Mutations in a nanobody against a putative acetyltransferase

The target is a putative acetyltransferase from Actinomycetes.

Target sequence: MNPLISDRLRLRELRDEDLTDLVAWWQDPEVSISQGMGPLHPRPAAAIAEQFRAWCSNQGNDAGLVVTSREDGTVLGHVALFGATVHSRAATFAIMIGPPHQGRGYGTEATRLMLRYGFAELGLHRIQLGVMAYNERGIAAYKKAGFVEEGRAREAVHRNGTWYDQVHMGILAHEWQTTTSPTT

Starting nanobody, numbered sequentially rather than by an antibody scheme: EVQLLESGGGEVQPGGSLRLSCAASGFTFSTAFMSWYRQAPGKQREWVSIIYPSGYAGYAESVKGRFTISRDNAKNTLYLQMSSLRAEDTAVYYCARINAFSFYSGGGDADYWGQGTLVTVKP

All structures and binding effects here are computed, and would need experiments to confirm them.

1. Phe33 to Ser on the binder: predicted binding goes down against the starting design, our first baseline. Phe33, in CDR1, rests against Glu50, Gln51 and Ala54 on a target helix. The variant has no reliable pose, but serine is probably too small to cover that surface. Phe33 stays.

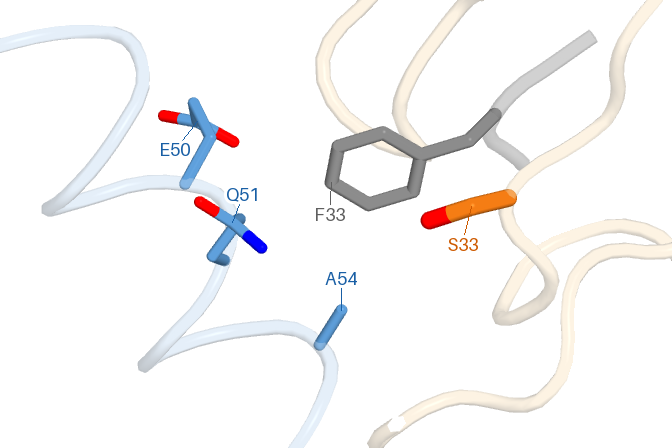
Binder Phe33 to Ser, with the old side chain in gray, the new one in orange, and target Glu50, Gln51 and Ala54 in blue. Throughout, dashed lines are the polar contacts of just the one model drawn; the text goes by what most predictions agree on, which may be fewer bonds.

2. The mutation is binder Phe101 to Tyr, and the predicted effect on binding is destabilizing. This CDR3 phenylalanine lies against target Trp55, Asp62 and Phe82. Tyrosine adds only a hydroxyl, yet the complex can no longer be modelled with confidence. There may be little room at the tip of the ring. The baseline is unchanged.

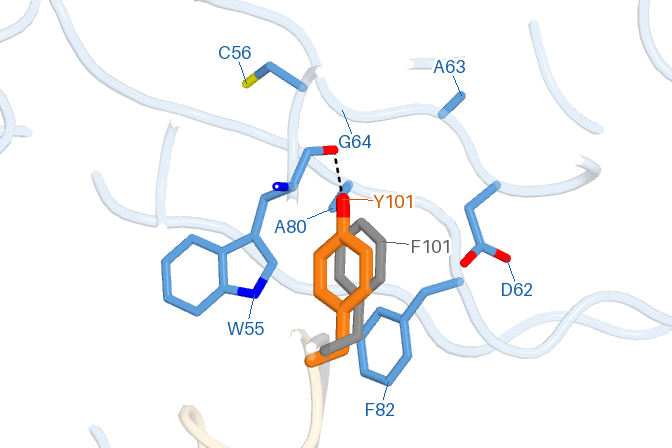
Binder Phe101 to Tyr, with target residues including Trp55, Asp62 and Phe82.

3. Introducing Phe101 to Gln is expected to raise binding to the target. Glutamine gives up the contact with target Trp55 but still touches Phe82, and its amide forms a hydrogen bond to Asp62, which plausibly suits that carboxylate. Elsewhere, binder Tyr52 gains a hydrogen bond to target Gln51, and binder Phe103 now meets Trp55. This variant becomes the baseline.

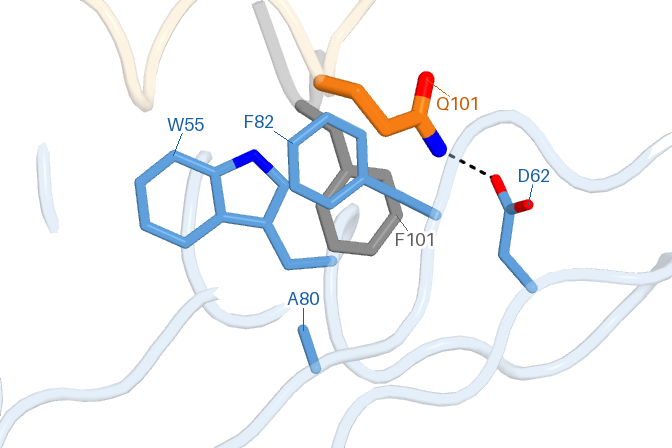
Binder Phe101 to Gln, with target Trp55, Asp62, Ala80 and Phe82.

4. Pro53 to Val on the binder: predicted binding falls far below the baseline. Pro53, in CDR2, only grazes target Glu50, and the variant's placement is uncertain, so contacts do not explain the loss. Proline restricts the backbone and may hold its neighbours in position. It is retained.

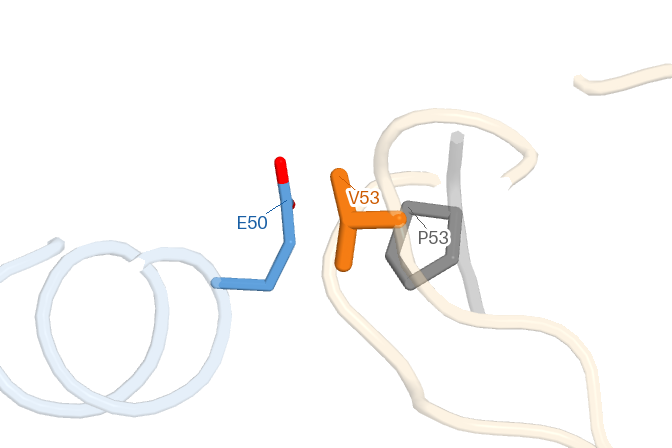
Binder Pro53 to Val, beside target Glu50.

5. The change is binder Gln101 to Leu, and it is computed to be strongly destabilizing for binding. Leucine cannot reproduce glutamine's hydrogen bond to target Asp62, and no dependable pose emerges. Phenylalanine lacks that bond too, so leucine's branched shape may also fit poorly beside target Phe82. The baseline keeps Gln101.

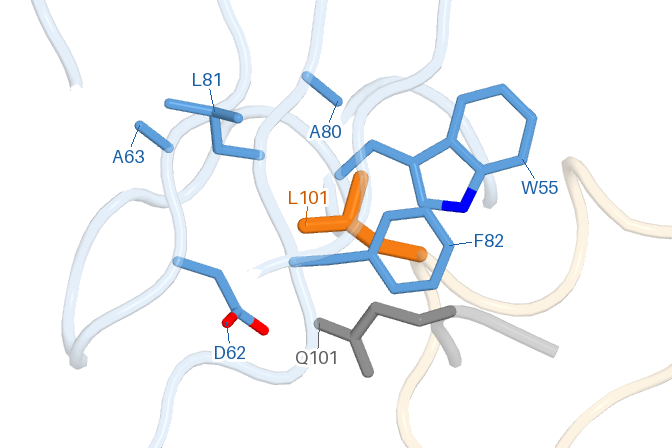
Binder Gln101 to Leu, with target residues including Trp55, Asp62 and Phe82.

6. Introducing Tyr52 to Arg together with Gln101 to Tyr is predicted to lower binding sharply. In the baseline, Tyr52 of CDR2 hydrogen bonds to target Arg43 and Gln51 and leans on Ala47 and Glu50, while binder Gln101 bonds to target Asp62. Both sets of contacts are at risk, but this variant has no trustworthy pose and cannot separate the two effects. Neither mutation is kept.

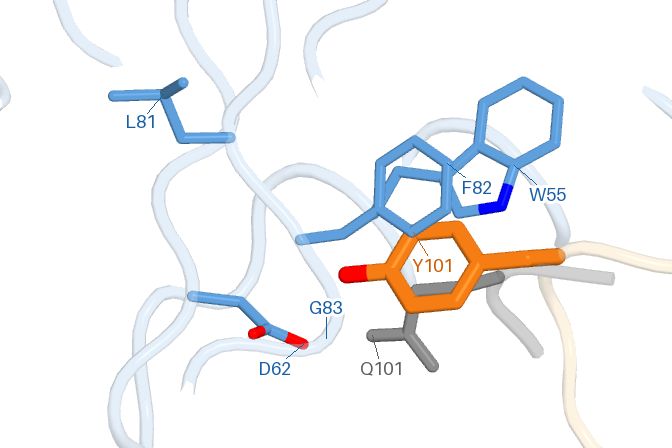
Binder Gln101 to Tyr, overlaid on the earlier design's pose, with target residues including Trp55, Asp62 and Phe82.

7. Ser54 to Asp on the binder: modelled binding drops steeply from the baseline. Ser54, in CDR2, holds target Glu50 through backbone and side-chain hydrogen bonds. The variant cannot be placed reliably, but aspartate would replace a hydrogen bond donor with a negative charge beside a carboxylate, making repulsion a likely cause. Ser54 remains.

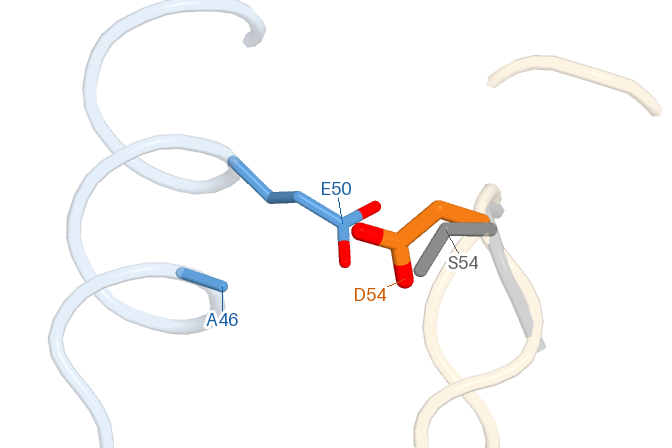
Binder Ser54 to Asp, overlaid on the earlier design's pose, with target Ala46 and Glu50.

8. This variant pairs binder Tyr56 to Phe with Phe103 to Val, and the predicted effect on binding is destabilizing. In CDR2, residue 56 keeps its contact with target Ala47 but trades Pro44 for Glu50. Val103 still touches target Gln51 and Trp55. The pose shifts, giving binder Tyr52, Pro53 and Ala100 new packing, while binder Phe33 loses contact with Glu50. The backbone hydrogen bonds from binder Ser54 to target Glu50 and binder Ala100 to target Trp55 also disappear. These losses may outweigh the gains, though neither mutation can be blamed alone. Both are discarded.

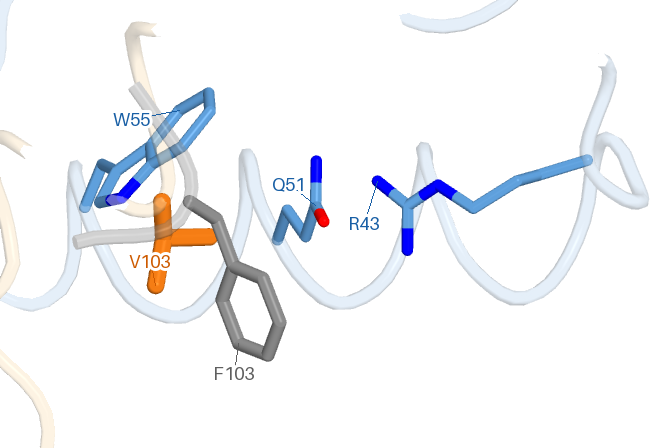
Binder Phe103 to Val, with target Arg43, Gln51 and Trp55.

9. Introducing Gly58 to Glu along with Ala100 to Pro is expected to raise binding greatly. Gly58, in CDR2, has no lasting contact with the target, whereas glutamate forms a salt bridge with Arg43 on a target loop. In CDR3, Pro100 preserves the backbone hydrogen bond to target Trp55 and adds packing against Ala54; its ring may also stiffen the loop. Either mutation or both could supply the gain, and both enter the baseline.

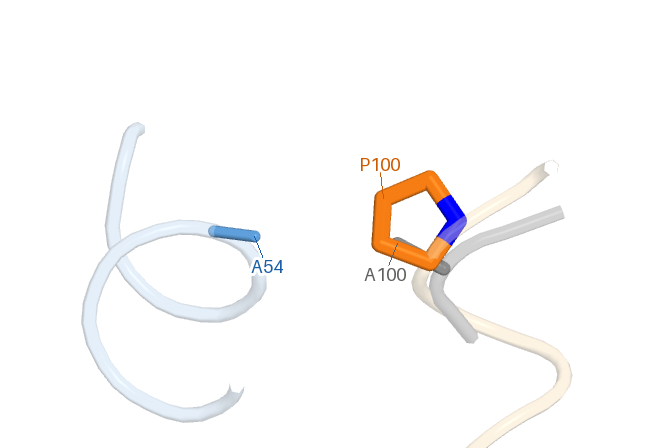
Binder Ala100 to Pro, beside target Ala54.

10. Tyr104 to Asp on the binder: predicted binding is far below the baseline. Tyr104, in CDR3, nestles among target Trp26, Trp55, His78, Ala80, Phe82 and Ala94, and hydrogen bonds to His78. The variant yields no convincing pose. A short, charged side chain would probably leave this largely hydrophobic pocket unfilled and be costly to bury. Tyr104 is kept.

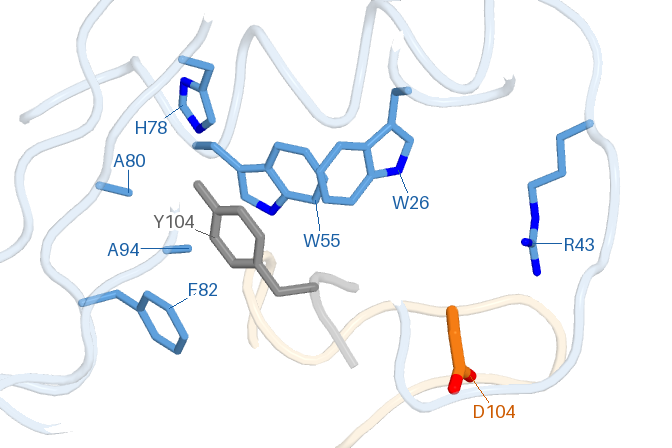
Binder Tyr104 to Asp, overlaid on the earlier design's pose, with target residues including Trp26, Trp55, His78 and Phe82.

11. The mutation is binder Tyr104 to Trp, and it is computed to destabilize binding. Tryptophan retains most of the packing in the pocket but loses the contact with target Ala80 and the hydrogen bond to His78. This suggests that the pocket rewards tyrosine's particular shape and hydroxyl, beyond aromatic bulk. The baseline stands.

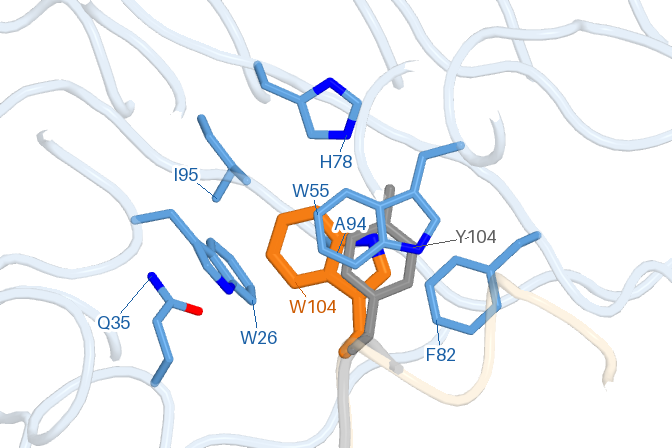
Binder Tyr104 to Trp, with target residues including Trp26, Trp55, His78, Phe82 and Ala94.

12. Introducing Gln101 to Phe is predicted to raise binding. The hydrogen bond to target Asp62 goes, the ring again lies against Trp55, Asp62 and Phe82, and binder Glu58 gains packing against target Arg43. Notice that this reverses variant 3, yet each improves on its own baseline. The binder now carries Glu58 and Pro100, so the preference at 101 appears to depend on context. The adjacent proline might seat the ring better, but the contacts do not establish that. Phe101 is carried forward.

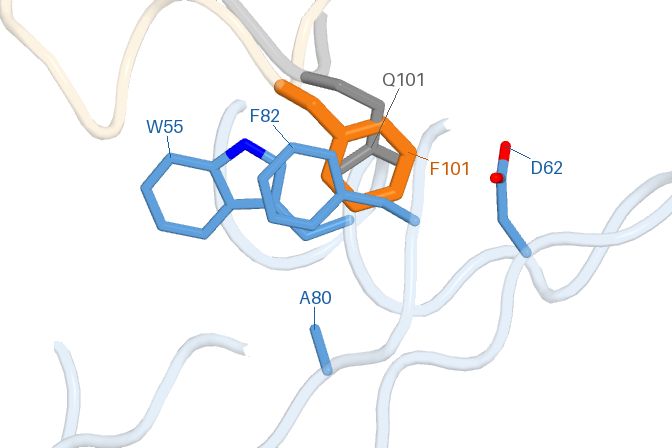
Binder Gln101 to Phe, with target Trp55, Asp62, Ala80 and Phe82.

13. Tyr52 to Arg and Phe101 to Val on the binder: computed binding is sharply down against the baseline. The first removes a ring that touches target Ala47 and Glu50 and hydrogen bonds to Gln51. The second shrinks the side chain facing target Trp55, Asp62 and Phe82. Lost aromatic packing is a plausible cause, but the pose is uncertain and each mutation's share is unknown. Neither is adopted.

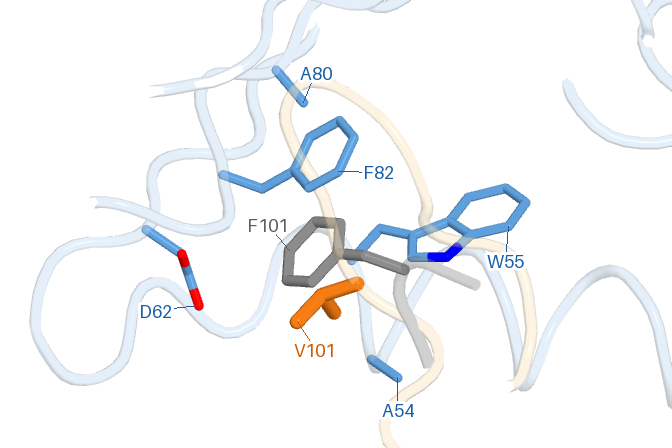
Binder Phe101 to Val, overlaid on the earlier design's pose, with target residues including Trp55, Asp62 and Phe82.

14. The change is binder Tyr52 to Arg alone, and its predicted effect on binding is strongly destabilizing. No reliable pose results. Arginine probably cannot match tyrosine's fit against the target helix, and it would bring positive charge near target Arg43. This mutation could therefore account for much of the loss in variants 6 and 13, although their other mutations need not be harmless. Tyr52 stays.

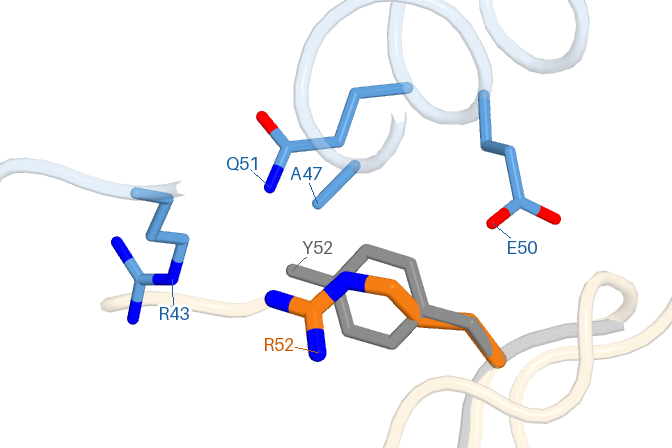
Binder Tyr52 to Arg, overlaid on the earlier design's pose, with target Arg43, Ala47, Glu50 and Gln51.

15. Introducing Tyr56 to Arg is expected to lower binding greatly. Tyrosine covers target Pro44 and Ala47, whereas arginine reaches only Pro44. Binder Tyr52 also loses its hydrogen bond to target Gln51, and binder Glu58 its packing against target Arg43. A flat ring seems to suit this small nonpolar patch better than a flexible cation does. The baseline retains Tyr56.

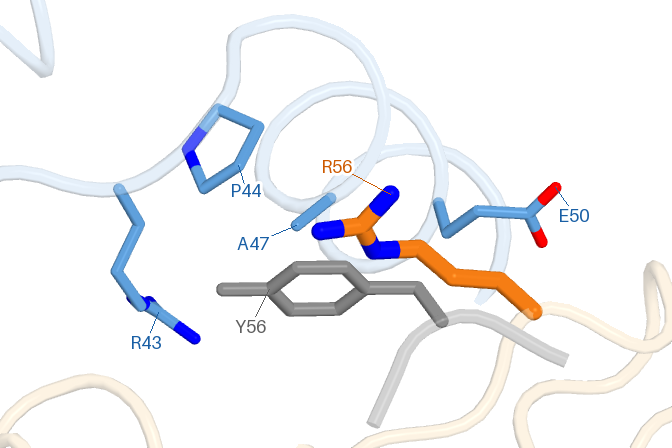
Binder Tyr56 to Arg, with target Arg43, Pro44, Ala47 and Glu50.

16. Phe103 to Gly on the binder: predicted binding falls far below the baseline. Phenylalanine presses against target Gln51 and Trp55, while glycine merely brushes them and Trp26. Contacts change in CDR2 as well: binder Tyr52 switches its hydrogen bond from target Gln51 to Arg43, and binder Ser54 loses its backbone bond to Glu50. Binder Tyr56 trades target Pro44 for Ala46, and binder Glu58 picks up Pro44. The ring at 103 may thus help to seat the whole nanobody, and it is kept.

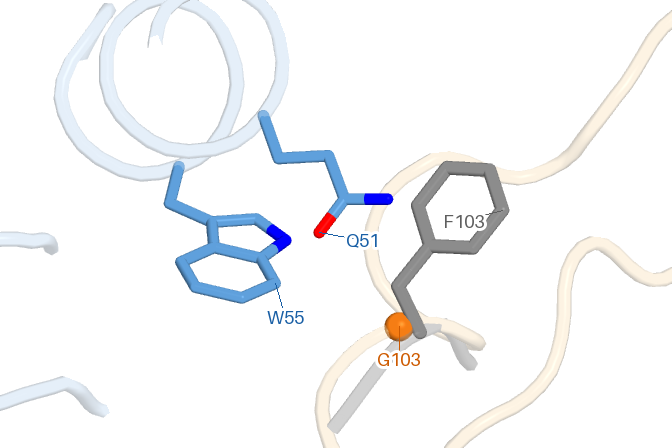
Binder Phe103 to Gly, with target Gln51 and Trp55.

The best design overall is variant 12. It differs from the start by Gly58 to Glu and Ala100 to Pro, has a confidently modelled interface, and is predicted to bind far better.

Final sequence: EVQLLESGGGEVQPGGSLRLSCAASGFTFSTAFMSWYRQAPGKQREWVSIIYPSGYAEYAESVKGRFTISRDNAKNTLYLQMSSLRAEDTAVYYCARINPFSFYSGGGDADYWGQGTLVTVKP

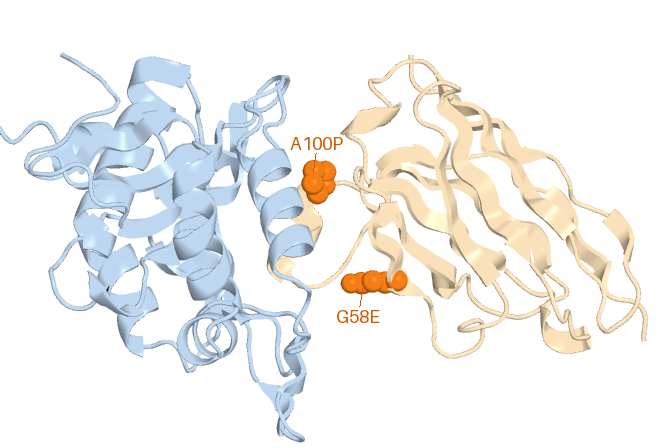
The whole final complex, with the target in pale blue, the binder in pale orange, and the changed side chains, Glu58 and Pro100, as orange spheres.

The predictions favor a binder that lays aromatic side chains across this target. In CDR3, that means Tyr104 filling the pocket and bonding to target His78, with Phe103 against Gln51 and Trp55. Binder Ser105 adds a backbone hydrogen bond to target Gly38. Along the target's Pro44 to Ala54 stretch, the favored binder residues are Phe33, Tyr52 and Tyr56, supported by Pro53 and by a small hydrogen bond donor, Ser54, facing target Glu50.

Binder Glu58, opposite target Arg43, and Pro100 are favored as a pair. With them, position 101 prefers Phe to Gln; without them, Gln does better than Phe, Tyr or Leu. The predictions argue against arginine at binder positions 52 and 56, aspartate at 54 and 104, valine at 53, tryptophan at 104, and very small residues in place of the rings at 33 and 103.